# Shaping a minibinder against a DUF4286 protein

The target, a DUF4286 domain-containing protein from Bacteroidota: MILYNITFTVFNEIEEDFVQWMKETHIPDIFATGLFTEHRFFRLLNSPDDHATNYSLQFYAENTGKLIEYESRFAHALRYETQARYGQKALAFRTLMEAVK

The starting binder, 89 residues long: DTEAEKKEKRGLLKVMLTFLEEAFNYQVVKEKLSKKERKKARSLIKTAQKLLKNPKASIKTIDNAVEKIKDYLKKIKDMPLYFFPIFKN

The two are predicted to dock like this:
Amino acid sequence: MILYNITFTVFNEIEEDFVQWMKETHIPDIFATGLFTEHRFFRLLNSPDDHATNYSLQFYAENTGKLIEYESRFAHALRYETQARYGQKALAFRTLMEAVK
Amino acid sequence: DTEAEKKEKRGLLKVMLTFLEEAFNYQVVKEKLSKKERKKARSLIKTAQKLLKNPKASIKTIDNAVEKIKDYLKKIKDMPLYFFPIFKN
């Protein structure tokens, strides 16, 4: 099992719009690809920055092949949607994790 | 080296390359990196691109490139962001 985690650093001025858009549009669009089995969306409570809030968006993939398919077929367009809407006011940092057996 | 294993490793390298390219493209990230650190990122990107264009690249070479990108991305993820310009409307 692969955890695809995106840490977003979201500037205060666009935070309310970002959360609504993620929940109502962007997360559903990613999940509709059928390549992930579960998703979770968290606000980090221990953010030290007064100008931004960190969010963790997590997608669970059954294996590396599903993640590679997502990245090859869908990821570019879906990332462009976020970039076009928020530019550098929502920064995304991506981490891959494998479940420890 | 099986063809299926090599295909998967090459796919993973492409994923990691895409992650590095996105992170490195942020202006705030470039401003926090030294000249030497920015040169390292460009080198890692070029190496990955060349490996992906070479169907004869070994799994060992691909894995090494993935690990170097992973280590570099850890530095970016841990950067403090509170000193970069915040645009206000």

The site spans target strands, which present Tyr4, Thr9 and the stretch from Leu91 to Leu96, along with nearby loops and the helical residues Ile68, Glu71 and Arg79. The binder meets it mainly with its first helix and a loop near its C-terminus.

All structures and binding changes here are computed predictions, not laboratory observations. Each mutant alters the best binder so far, called the incumbent, and is compared with it.

## The first helix and the terminal loop

Will Phe19 to Ile with Lys77 to Asn let the binder engage the target more strongly? No, it is predicted to bind less strongly. Phe19 rests against target Tyr4, Arg79, Arg94 and Leu96, whereas Ile reaches only the last two, in a different pose. Position 77 has no steady contact either way. The missing ring is the likelier cause, though the pair cannot be separated.

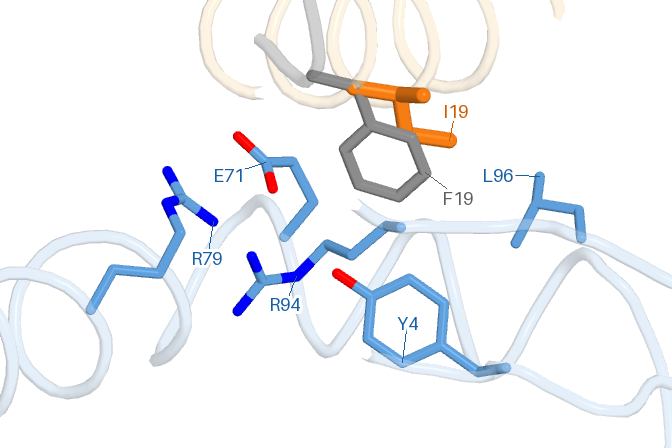
Phe19 to Ile, with the old side chain gray, the new one orange, and target Tyr4, Glu71, Arg79, Arg94 and Leu96 blue. Dashes in these pictures mark polar contacts in a single prediction; the text counts only contacts that most of the models share.

Does Val15 to Glu with Gln27 to Phe leave the target more firmly bound? No, far less firmly, by prediction. Val15 lies against target Ile68 and Glu71, and Gln27 makes a backbone hydrogen bond with target Gln88. The mutant cannot be placed reliably, so its contacts are unknown, but a new carboxylate beside target Glu71 could be repelled.

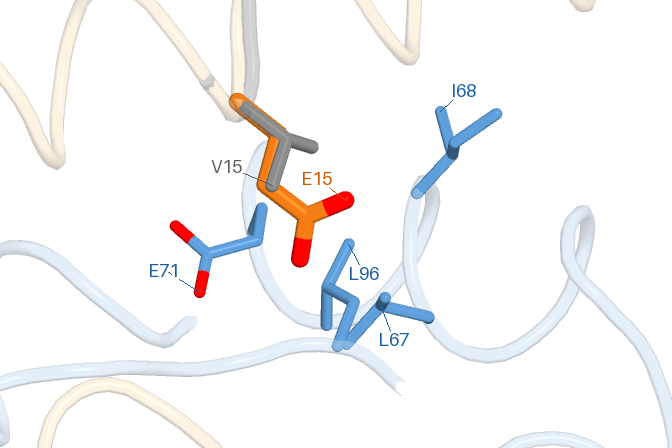
Val15 to Glu, overlaid on the earlier pose near target Leu67, Ile68, Glu71 and Leu96.

What is the expected outcome of Leu81 to Gly? Probably much diminished binding. Leucine leans on target Thr9, and with glycine no dependable pose emerges. Glycine both removes the side chain and frees the backbone, and either effect might unsettle the loop.

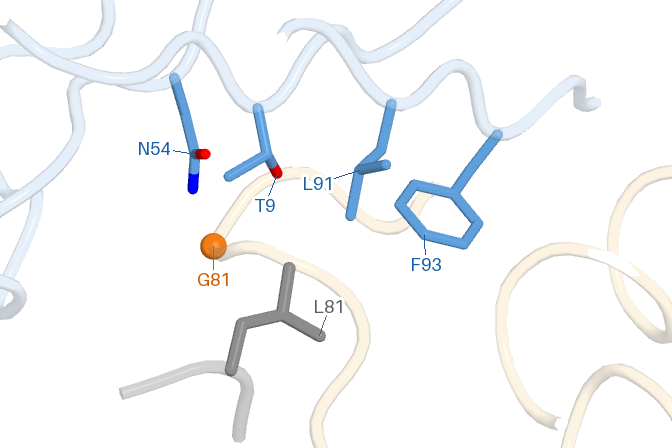
Leu81 to Gly, overlaid on the earlier pose near target Thr9, Asn54, Leu91 and Phe93.

With Val15 to Arg and Phe19 to Gln, does the binder become less sticky? Yes, it is modelled as far less sticky. Nonpolar side chains that cover target Ile68, Tyr4 and Leu96 give way to polar ones, and the binder's placement becomes uncertain. Burying polar groups there is plausibly costly.

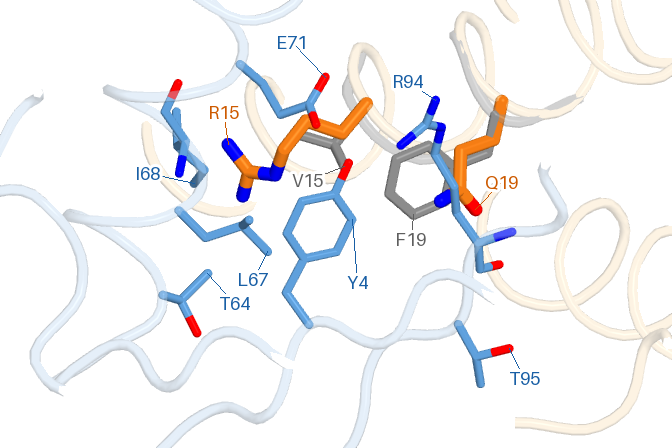
Val15 to Arg and Phe19 to Gln, overlaid on the earlier pose near target Tyr4, Ile68, Glu71 and Arg94.

How does Glu22 to Asp with Asn25 to Gln compare with the incumbent? Its predicted affinity falls far short. Glu22 forms salt bridges with target Arg79 and Arg94, while Asn25 only grazes target Gln88. Asp keeps the charge but may be too short to reach, a guess given the paired mutations and the lack of a trustworthy pose.

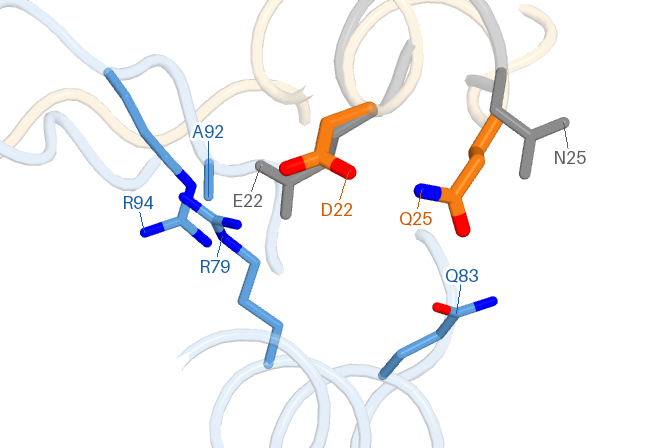
Glu22 to Asp and Asn25 to Gln, overlaid on the earlier pose near target Arg79, Gln83, Ala92 and Arg94.

Will Ile86 to Pro make the binder engage more strongly? No, computed binding is far weaker. Ile86 sits against target Phe11, and the mutant finds no convincing placement. Proline restricts the backbone and removes an amide hydrogen, which may distort the loop. The starting design remains the incumbent.

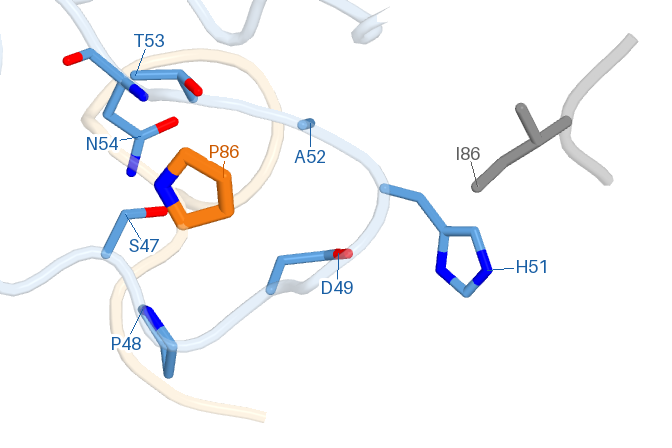
Ile86 to Pro, overlaid on the earlier pose near target Ser47, Pro48, Asp49 and Asn54.

## The target's strands and neighbouring loops

Does Ala23 to Val with Tyr82 to Leu hold the target more firmly? Yes, binding is predicted to be firmer, and both mutations carry forward. Val23 brushes target Ala92 and Phe93, where alanine has no steady contact. Position 82 trades packing and a backbone hydrogen bond at target Asp49 for a backbone bond to target Thr9.

The pose shifts too. Binder Tyr26, Leu81 and Phe83 gain packing on target Ala92, Pro48 and Leu91 respectively, while binder Phe84 leaves target Leu91 and binder Ile86 leaves target Phe11. The loop may sit better along the strands, but neither mutation earns sole credit.

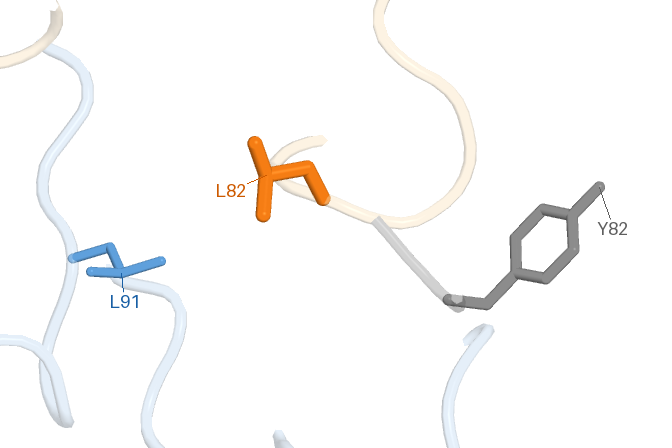
Tyr82 to Leu near target Leu91, with the old binder overlaid on the new pose.

What should we expect from Gln27 to Asp? Probably improved binding, so this mutant becomes the incumbent. Asp keeps the backbone hydrogen bond with target Gln88 and also nestles against that residue. Binder Val23 settles onto target Phe93, though binder Tyr26 loses its packing on target Ala92. The shorter side chain may allow a closer fit.

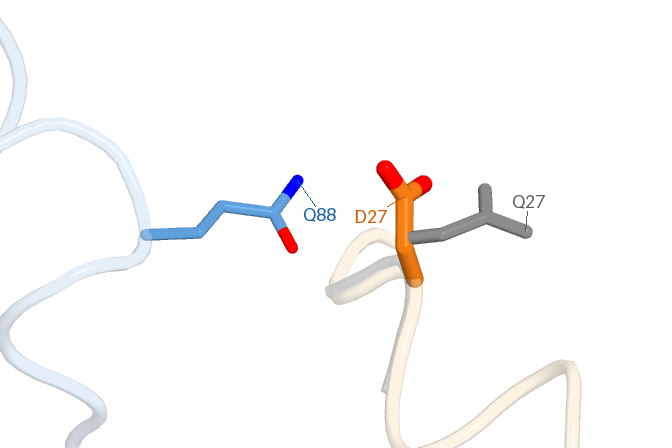
Gln27 to Asp beside target Gln88.

Do Met16 to Tyr and Leu81 to Tyr make the binder less sticky? No, it is predicted to be stickier, and both are kept. Met16 hardly reaches target Leu96, whereas Tyr16 lies against it. Tyr81 retains leucine's contact with target Pro48, and binder Thr18 gains a hydrogen bond to target Arg79. Aromatic rings often suit leucine and proline surfaces, so either tyrosine could be responsible.

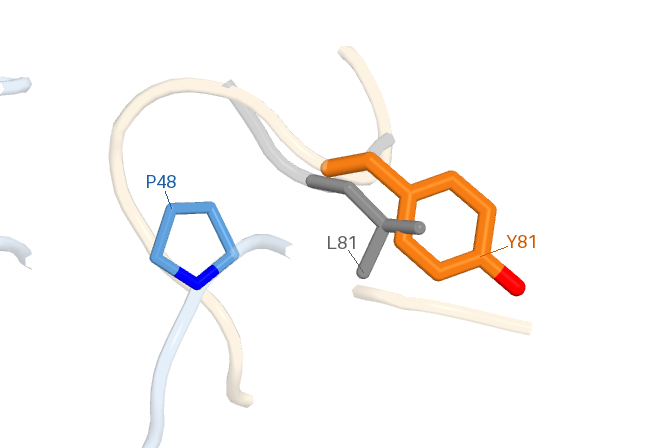
Leu81 to Tyr beside target Pro48.

## The helical face of the site

How does Leu12 to Arg compare with the incumbent in affinity? It is computed to fall far short. Leu12 lightly touches target Thr64, Ile68 and Leu96, and Arg grazes only Ile68. Binder Leu82 also loses a backbone hydrogen bond to target Asn54. These small changes hardly explain so large a drop, though a bulky charge may be unwelcome by this nonpolar patch.

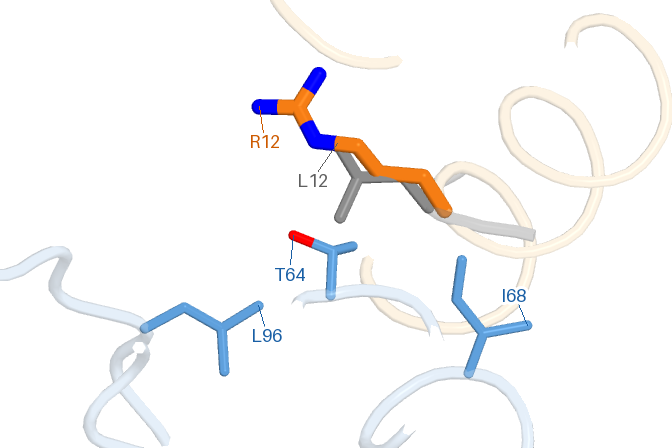
Leu12 to Arg near target Thr64, Ile68 and Leu96.

Will Lys6 to Leu with Thr18 to Ser strengthen engagement? No, predicted binding is about the same, and neither is kept. Position 6 has no steady target contact before or after. Ser18 loses threonine's packing on target Glu71 but preserves the hydrogen bonds to target Glu71 and Arg79.

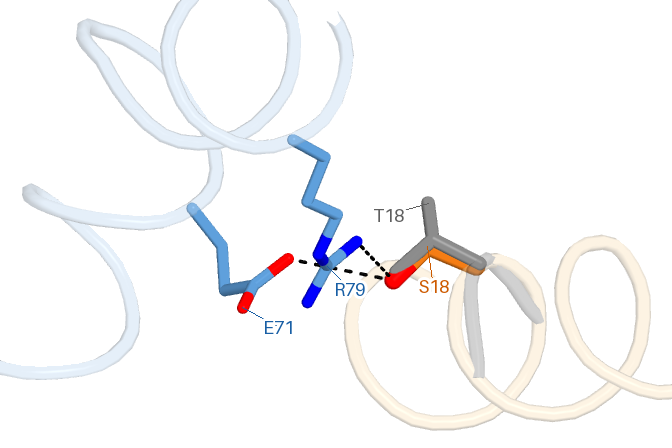
Thr18 to Ser beside target Glu71 and Arg79.

Does Phe19 to Gln alone leave the target more firmly bound? No, less firmly in the model. Of the ring's target partners, Tyr4, Arg94 and Leu96, glutamine retains only Arg94. Binder Val15, Thr18 and Phe83 also lose interactions with target Ile68, Arg79 and Thr9 respectively, suggesting that the ring helps seat the wider interface.

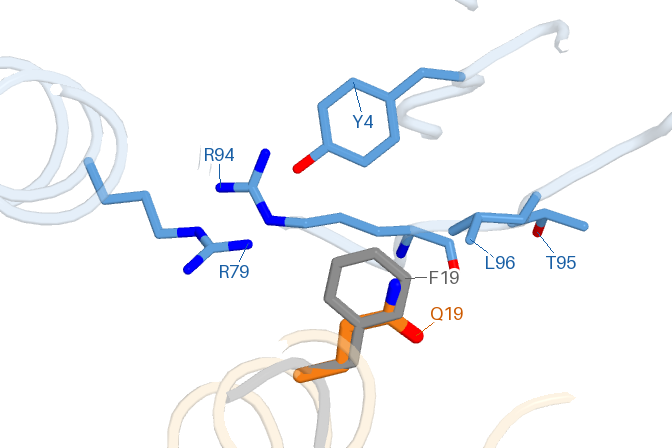
Phe19 to Gln among target Tyr4, Arg79, Arg94, Thr95 and Leu96.

What is the expected outcome of Thr18 to Ser by itself? Probably unchanged binding, so threonine stays. The hydrogen bonds to target Glu71 and Arg79 again survive without the packing, which implies that threonine's methyl group adds little.

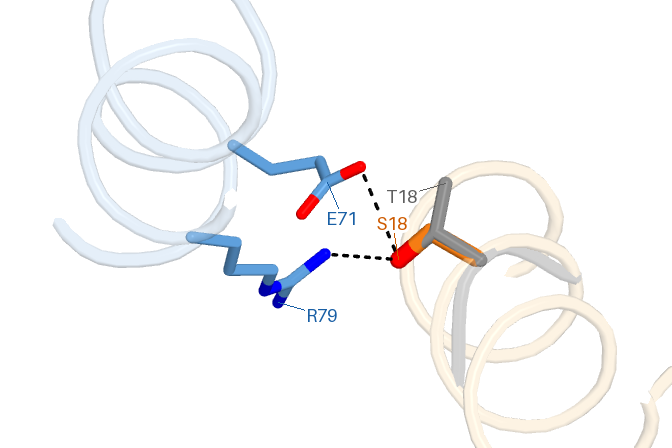
Thr18 to Ser with target Glu71 and Arg79.

## The binder's tail and the middle of the site

With Lys88 to Ile, does the binder become less sticky? No, it is predicted to be about equally sticky, and the incumbent stands. Neither side chain touches the target steadily. Binder Pro85 slips away from target Ser47 at no apparent cost.

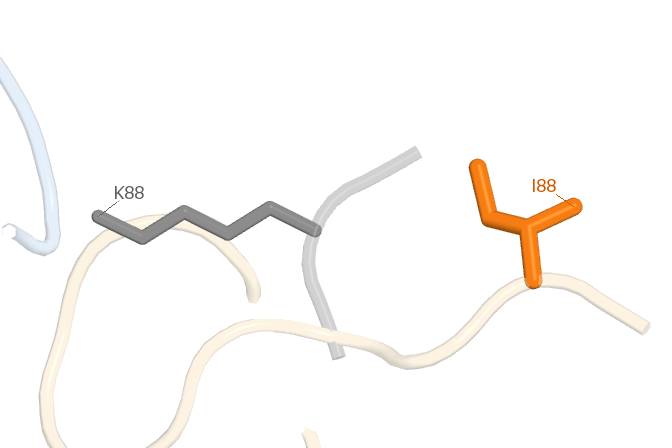
Lys88 to Ile, with the old binder overlaid on the new pose and no target residue close enough to draw.

How does Thr18 to Ser with Phe87 to Pro compare? It closely matches the incumbent's predicted affinity and is not adopted. Serine keeps its hydrogen bonds, and position 87 has no steady contact either way. Binder Leu82 loses its backbone bond to target Asn54 and binder Phe83 its packing on target Thr9, so these seem dispensable here.

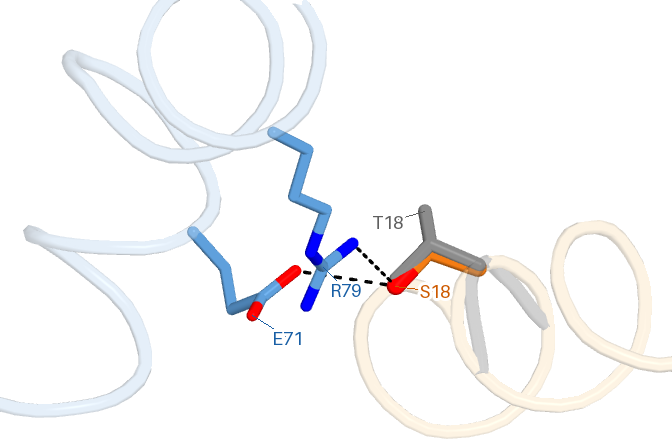
Thr18 to Ser near target Glu71 and Arg79.

Will Phe19 to Leu with Tyr81 to Leu let the binder engage more strongly? No, it is expected to bind far less strongly. Leu19 keeps target Arg94 and Leu96 but misses Tyr4, while Leu81 lets go of target Pro48. Binder Thr18 loses its bond to target Arg79, binder Leu73 leaves target Phe93, and binder Tyr26 swaps packing on target Gln88 for Ala92. Removing either ring could contribute.

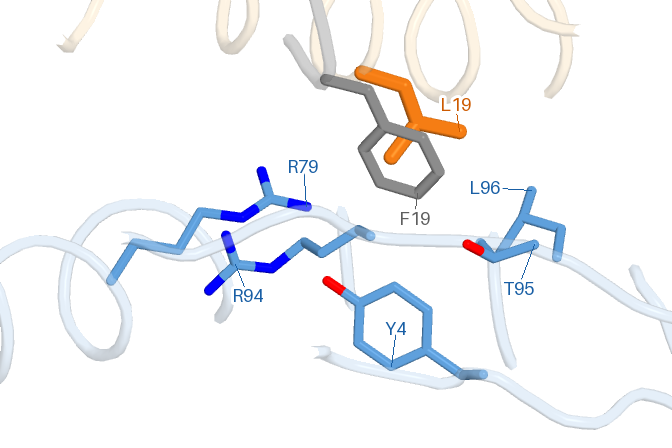
Phe19 to Leu among target Tyr4, Arg79, Arg94, Thr95 and Leu96.

## The whole interface

The best design combines Met16 to Tyr, Ala23 to Val, Gln27 to Asp, Leu81 to Tyr and Tyr82 to Leu. It is predicted to bind far better than the start, with a confidently modelled interface.

Its sequence: DTEAEKKEKRGLLKVYLTFLEEVFNYDVVKEKLSKKERKKARSLIKTAQKLLKNPKASIKTIDNAVEKIKDYLKKIKDMPYLFFPIFKN

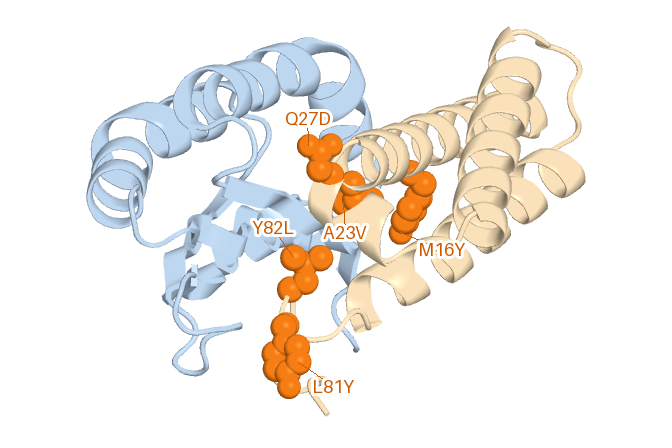
The final complex, with the target pale blue, the binder pale orange and the side chains that differ from the start as orange spheres.

On the binder's first helix, the predictions favor an aromatic Phe19 against target Tyr4, Arg94 and Leu96, a nonpolar Leu12, and either Thr or Ser at 18 to bond with target Glu71 and Arg79. Paired mutations give less direct support to nonpolar Val15 and Val23, aromatic Tyr16, and Glu22 reaching target Arg94. Just beyond that helix, they favor Asp27 beside target Gln88.

In the binder's terminal loop, the favored arrangement sets Tyr81 on target Pro48, bonds Leu82 through the backbone to target Thr9, and lays Phe83 and Phe84 over target Phe93. Binder positions 6, 87 and 88 appear tolerant. The predictions argue against glycine at 81, proline at 86, arginine at 12 and losing the ring at 19, and more tentatively against a charge at 15 or a shorter acid at 22.